# Refining a minibinder against a DUF192 protein

The starting design is a 91-residue helical minibinder, and its target is a DUF192 domain-containing protein from Dokdonia.

Target sequence: MKSLLKIVLVIFVSITITNCKETKEEKVITETEFVFTKEGTLTLTKANGTPIKTIAVEFAEDDYERETGLMHRSSMKPLQGMLFIQDVERIQNFYMKNTLIPLDLIFIDSNKKVVSFAENAKPLDLTSLSSQVPAKYVLEINGGLSEEWVIEIGDTVEWTRD

Starting binder: QYFIYYLRAKAKNPRQRRMIRRLERILERIEEEIREAEDSDDDDAERELRRLRFMYRYVMHKFLKYYERGRYDTLEEFLEEYEEYLRRRAQ

Backbone model:
């Protein structure tokens, strides 16, 4: 009887202490996320004029925004993306530095036509993702959607600002 | 905060003053999380600290972009999203 009560007391105290010491809210740092903020609307259209999709976008249009991109985002909704607006039409090189979600990169020329892809870019991969041909814009969407939406070379992209 | 003081001195109407106060509160909350990360022994603390400092700069940059361009509807949505996100993290 007395030894059983001591064992139960020790277990109870250990559990309470462990719970207080193991609360992640006091010591564990949760991953920080950036919040998506719609800045405009982007429409993808087949070369023949058939609509593909309309999505919400953020724009990356200054040096800071282009360098930051979708870094530190833990998720993005299927109808959300980021449009990079480059200063010069040229072969673009992107990477997945600090990028936690898989992306499809859609390279777009100065005539707003799709010219190439880097599909299913792997999170945190520092390997260069080349447009292989000159591009003025880059659209980033969730990995796999360019195939699911049947986006093809020659499709057109238009956008408006909010 | 020198930068916040500058913005307040230039504010022309109640809407602008309100947005600046909201920014100030968001930045104070991020600073609190930075201090918690600096004090943590967790293996992930250094990575989270870098992300929090990046977020501080990001919020400042986007606020100024929207504010200087007069995109106040977008700016108020931006502030609301970050206020809600940070509030949930404090739970």
């Amino acid at each position: 009887m007395k030894s059983l009560l001591k064992i139960v007391l020790v277990i109870f105290v250990s559990i309470t202490i462990t719970n207080c010491k193991e609360t992640k809210e006091e010591k564990v740092i949760t991953e920080t996320e950036f919040v998506f903020t719609k800045e405009g609307t982007l429409t993808l259209t087949k070369a023949n004029g058939t609509p593909i999709k309309t999505i919400a976008v953020e724009f990356a249009e200054d040096d800071y925004e282009r360098e930051t991109g979708l870094m530190h985002r833990s998720s993005m909704k299927p109808l959300q993306g980021m449009l990079f607006i480059q200063d010069v039409e040229r072969i673009q090189n992107f990477y997945m530095k600090n990028t936690l979600i898989p992306l499809d990169l859609i390279f777009i020329d100065s005539n707003k036509k799709v010219v190439s892809f880097a599909e299913n870019a792997k999170p945190l991969d520092l390997t260069s993702l080349s447009s292989q041909v000159p591009a003025k814009y880059v659209l980033e969407i969730n990995g796999g959607l360019s195939e699911e939406w049947v986006i093809e070379i020659g499709d057109t992209v238009e956008w408006t600002r909010d | 905060q020198y930068f916040i003081y500058y913005l307040r001195a230039k504010a022309k109407n109640p809407r602008q003053r309100r947005m600046i106060r909201r920014l100030e509160r968001i930045l104070e909350r991020i600073e609190e999380e930075i201090r918690e990360a600096e004090d943590s022994d967790d293996d992930d603390a250094e990575r989270e600290l870098r992300r929090l400092r990046f977020m501080y700069r990001y919020v400042m940059h986007k606020f100024l972009k929207y504010y200087e361009r007069g995109r106040y509807d977008t700016l108020e949505e931006f502030l609301e999203e970050y206020e809600e996100y940070l509030r949930r993290r404090a739970q």

The binder's third helix lies across target F34 and the region from Y64 to H72, offering lysines and an arginine to the acidic E39, E61 and E65. Its fourth helix follows the target loop from T30 to T37. All structures and outcomes here are a model's predictions, not laboratory measurements.

Each mutant is made from the current lead, the best design so far, and compared with it. Replacements are always in the binder.

## 1. Positions 54, 74, 82 and 89

What follows from F to I at position 54, T to N at 74, Y to W at 82 and R to Y at 89? The mutant ranks worse and is dropped. I54 loses target T68 and M71, while W82 and Y89 give up hydrogen bonds to the target loop. N74, like the threonine, only grazes the target. No single replacement can be blamed.

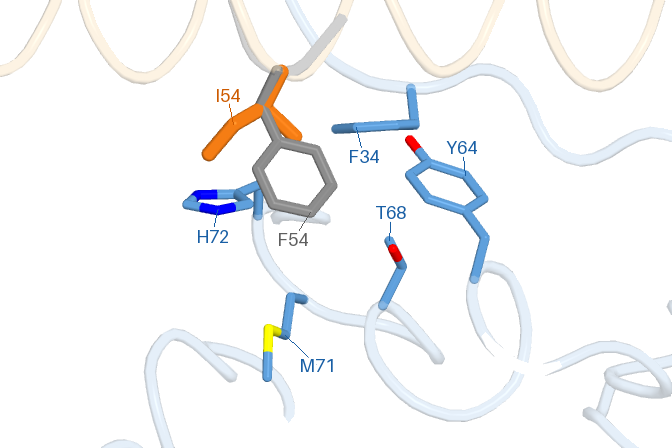
F to I at position 54 near target F34, T68, M71 and H72, with the old side chain gray, the new one orange and the target blue. In every panel, a dashed line is a polar contact in that particular model; only those that persist from model to model count as bonds in the text.

## 2. Position 45

How does A to Y at position 45 fare? It ranks about level, so the starting design stays. The alanine in helix 3 brushes target I29, and the larger ring finds no lasting partner.

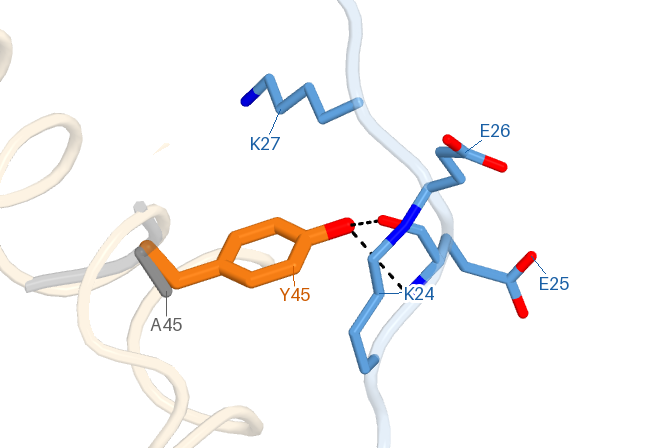
A to Y at position 45, overlaid near target K24 through K27.

## 3. Positions 66 and 85

What about Y to S at position 66 with Y to E at 85? The pair is predicted to impair binding and is discarded. S66 loses the hydrogen bond and packing with target E39, E85 leaves target E33 and V35, and the binder shifts. Either replacement could be responsible.

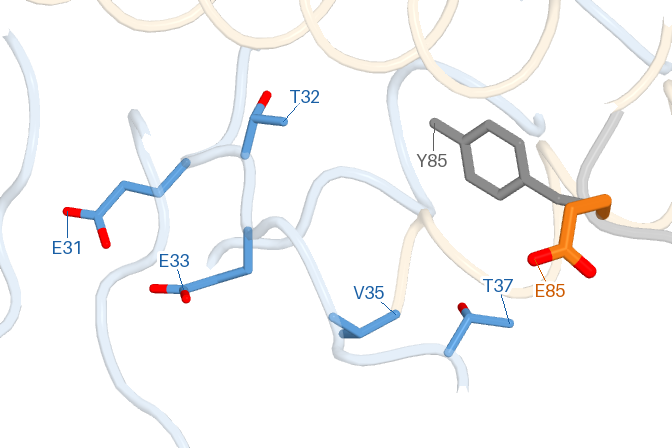
Y to E at position 85 near target E33, V35 and T37.

## 4. Positions 57 and 77

How do R to E at position 57 and E to R at 77 compare? This mutant is superior by the score and becomes the current lead. E57 packs against target Y64, which the arginine only skimmed. Position 77, previously unengaged, now forms a salt bridge with target D162 and a hydrogen bond to the K38 backbone. Complementary charge plausibly helps, though neither replacement is tested alone.

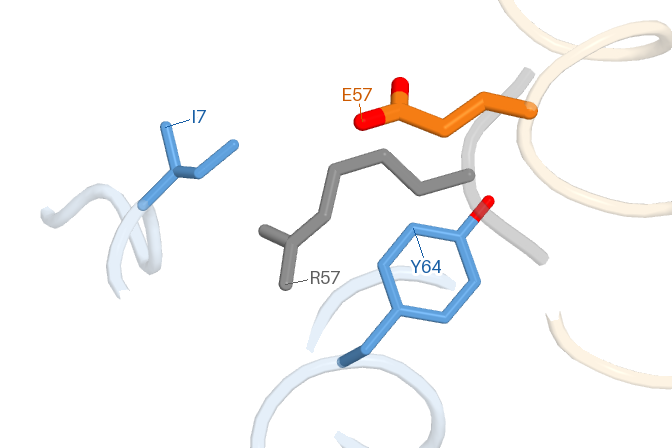
R to E at position 57 with target I7 and Y64.

## 5. Position 42

Does D to E at position 42 matter? The ranking hardly moves, and the current lead stands. The longer acid extends from a binder loop but only brushes target K27.

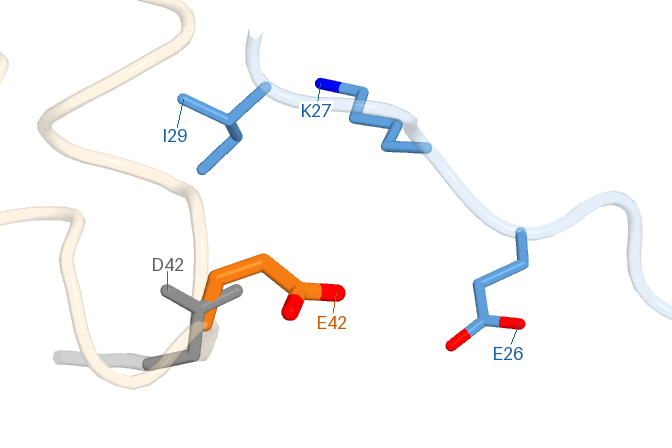
D to E at position 42, overlaid near target E26, K27 and I29.

## 6. Position 85

What does Y to E at position 85 do alone? It is predicted to improve binding and is kept. Glutamate retains the tyrosine's hydrogen bond to the target E33 backbone and its packing on E33 and V35, and adds T32. The binder shifts, letting its own E33 hydrogen-bond to target T32, although other bonds are lost. The flexible side chain may suit this loop better, and suspicion in mutant 3 now falls on S66.

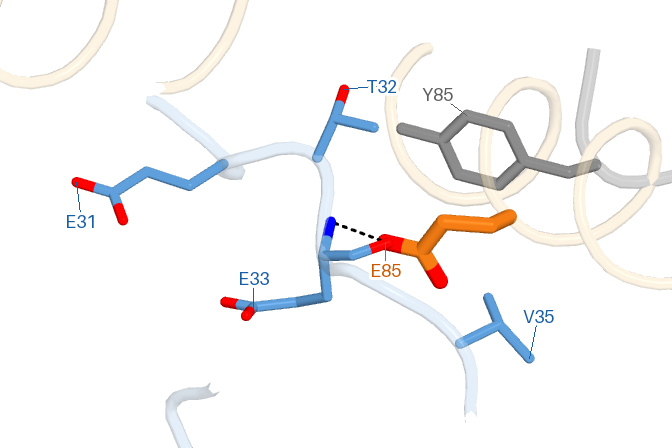
Y to E at position 85 beside target T32, E33 and V35.

## 7. Position 42

In this new background, what comes of D to E at position 42? The mutant scores much the same and is set aside. Neither acid holds a steady contact with the target.

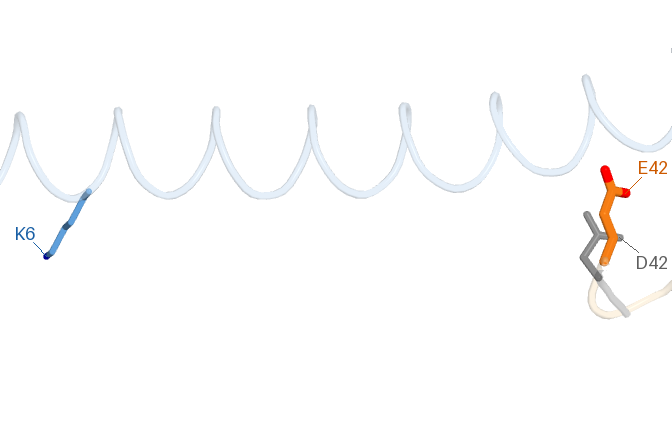
D to E at position 42 with target K6.

## 8. Position 81

How does E to N at position 81 perform? The result is expected to be a stronger binder and takes the lead. Asparagine in helix 4 keeps the packing on target V35 and the hydrogen bond to T37, and adds one to the F36 backbone. The likely reason is that an amide can donate hydrogen bonds, which a charged carboxylate cannot.

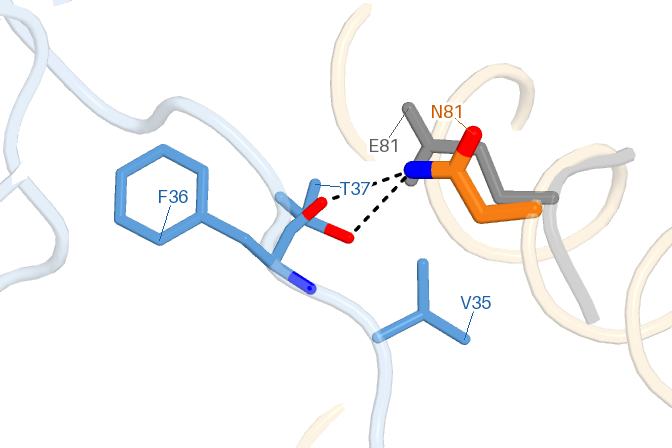
E to N at position 81 beside target V35, F36 and T37.

## 9. Positions 55 and 89

What happens with M to L at position 55 and R to Q at 89? The two together rank about even and are not adopted. L55 keeps target T32 and F34 but loses E33. Q89 hydrogen-bonds to T32 instead of the T30 backbone, apparently a fair exchange.

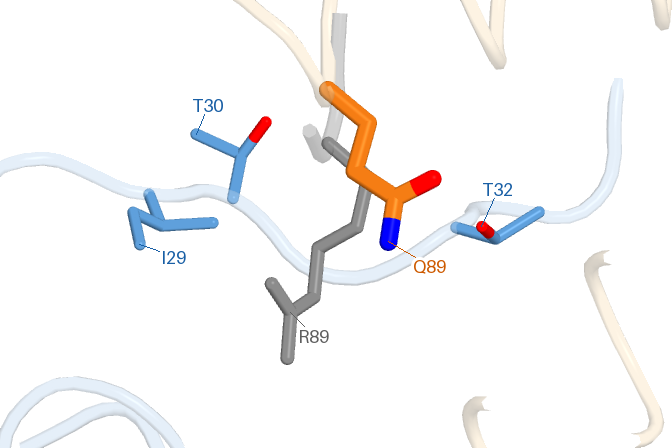
R to Q at position 89, overlaid near target I29, T30 and T32.

## 10. Position 55

And M to L at position 55 by itself? Predicted binding is essentially unchanged, so methionine stays. Leucine again covers target T32 and F34, suggesting that either hydrophobic side chain serves.

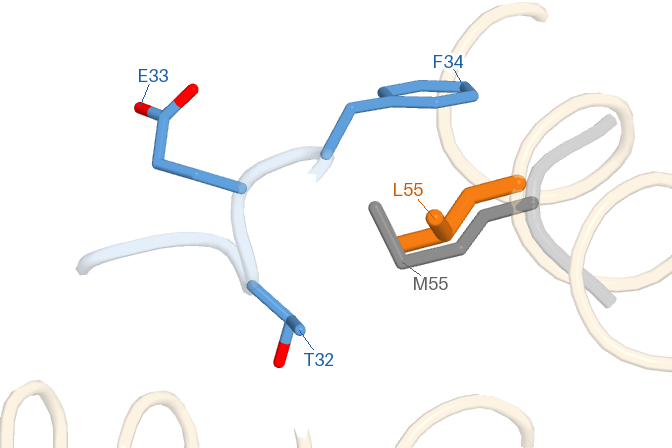
M to L at position 55 against target T32, E33 and F34.

## 11. Position 54

What is the effect of F to V at position 54? The ranking is similar, and the current lead remains. Valine gives up target T68 and M71 but touches F34 and H72. The ring seems dispensable here, so its loss may not explain mutant 1.

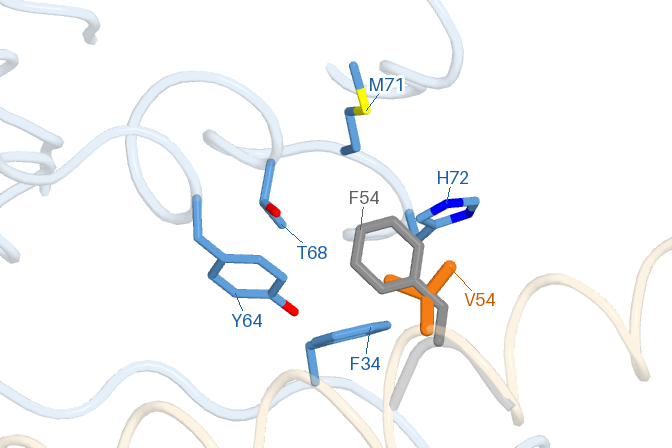
F to V at position 54 near target F34, T68, M71 and H72.

## 12. Positions 66 and 89

Where do Y to K at position 66 and R to Q at 89 leave the design? It ranks far worse and is rejected. K66 loses the tyrosine's hold on target E39, and the binder docks differently, with Q89 moving to target F34 and V35.

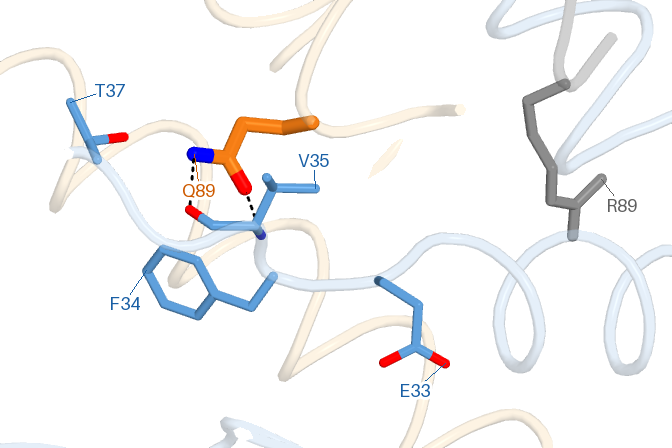
R to Q at position 89, overlaid near target E33, F34, V35 and T37.

## 13. Position 66

What does Y to K at position 66 do alone? This mutant is far inferior by the score and is also dropped. The binder again docks differently, and lysine finds no steady partner despite its positive charge. Tyrosine probably anchors helix 3 by both packing and hydrogen-bonding with target E39, which neither lysine nor serine reproduces.

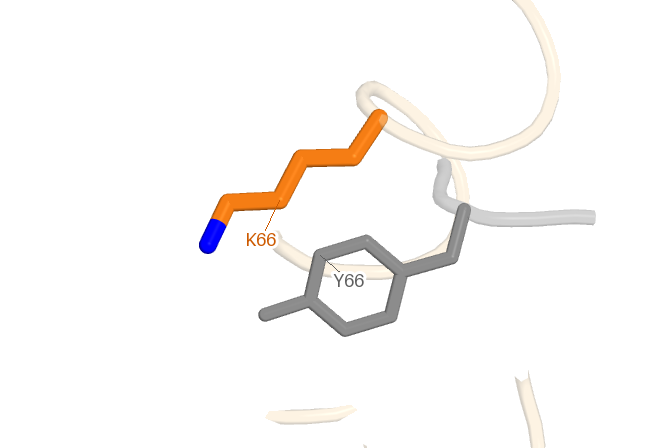
Y to K at position 66, overlaid, with no target residue near enough to draw.

## 14. Positions 55, 58, 74 and 89

What results from M to L at position 55, Y to F at 58, T to V at 74 and R to Q at 89? The mutant ranks better, and all four carry forward. F58 loses the hydrogen bond to target R73 but still packs on F34 and T68, while L55 covers T32 and F34. V74 settles against target D162, which threonine only grazed. Q89 hydrogen-bonds to the backbone of both T30 and E31. Because L55 with Q89 was neutral, F58 or V74 probably contributes, but neither is isolated.

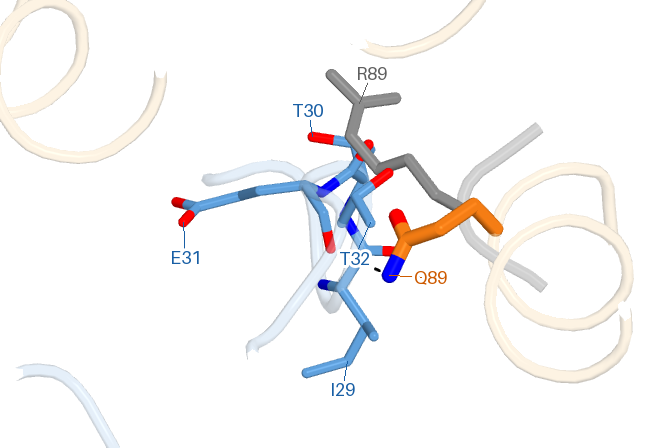
R to Q at position 89 beside target I29 through T32.

## 15. Positions 51, 69, 85 and 86

How about R to Y at position 51, R to K at 69, E to Q at 85 and L to F at 86? The mutant is comparable by the score and is not kept. Salt bridges to target E31 and E61 disappear, but Y51 gains packing on F34 and F86 on T32. Q85 preserves the bond to the target E33 backbone. Gains may offset losses.

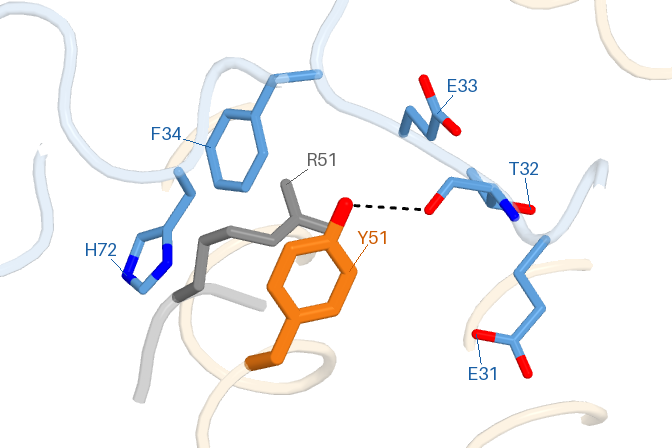
R to Y at position 51 near target E31, T32, F34 and H72.

## 16. Positions 42 and 54

What of D to E at position 42 with F to V at 54? Little changes in the ranking, and the current lead holds. E42 remains unengaged, while V54 keeps target F34 and H72 and loses T68 and M71.

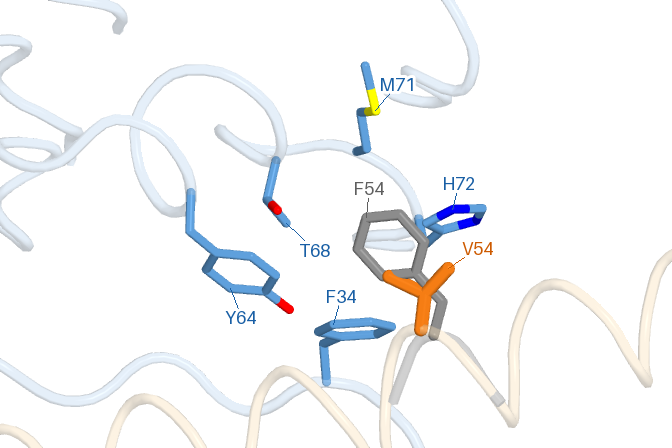
F to V at position 54 among target F34, Y64, T68, M71 and H72.

## 17. Position 29

Does R to Q at position 29 make a difference? It ranks alongside the current lead, which stays. Arginine in helix 2 has no steady partner, and glutamine merely skims target T32.

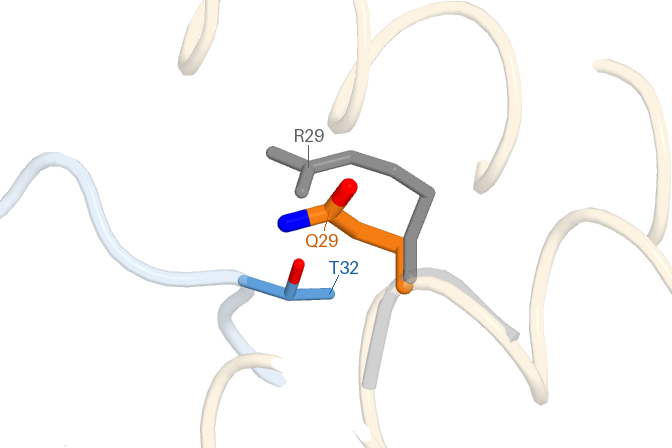
R to Q at position 29 near target T32.

## 18. Positions 53 and 54

How do R to K at position 53 and F to V at 54 fare together? Predicted binding is about the same, so neither is retained. Neither basic residue at 53 engages the target, and V54 again rests on target F34 and H72.

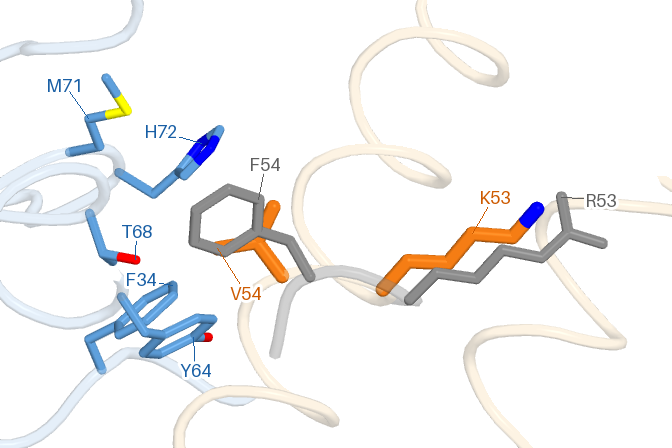
R to K at position 53 and F to V at 54, with target F34, T68, M71 and H72.

## The resulting design

Mutant 14 is the overall best. It ranks far better than the start, with a confidently predicted interface, and carries L55, E57, F58, V74, R77, N81, E85 and Q89.

Final binder: QYFIYYLRAKAKNPRQRRMIRRLERILERIEEEIREAEDSDDDDAERELRRLRFLYEFVMHKFLKYYERGRYDVLERFLENYEEELRRQAQ

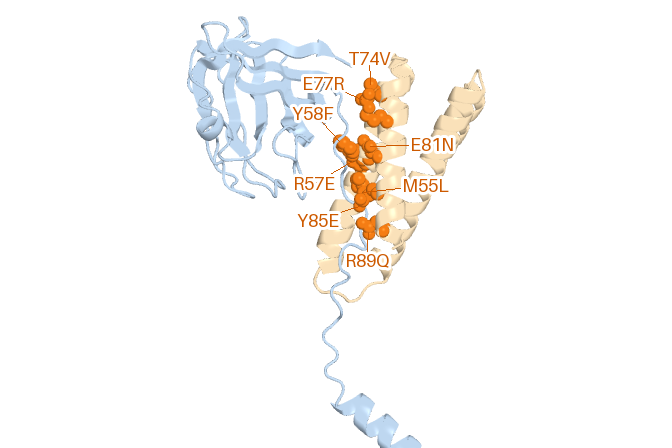
The final complex, with the target pale blue, the binder pale orange and the replaced side chains as orange spheres.

## What this target wants

The predictions favor hydrophobic side chains at binder positions 54, 55 and 58, around target F34. Valine or phenylalanine serves at 54, and leucine or methionine at 55.

Along the target loop from T30 to T37, they favor side chains that hydrogen-bond to exposed backbone: binder N81, Y82, E85 and Q89. Of these, N81 and E85 each improve the ranking alone.

The preferred design also meets target acids with positive charge: binder K62 and K65 at E39, E61 and E65, and R77 at D162. Extra bulk at 45 and the replacements tried at 29, 42 and 53 bring no predicted gain.

Above all, the predictions favor keeping binder Y66 against target E39. Avoid lysine there, and probably serine too, since every mutant lacking that tyrosine ranks worse.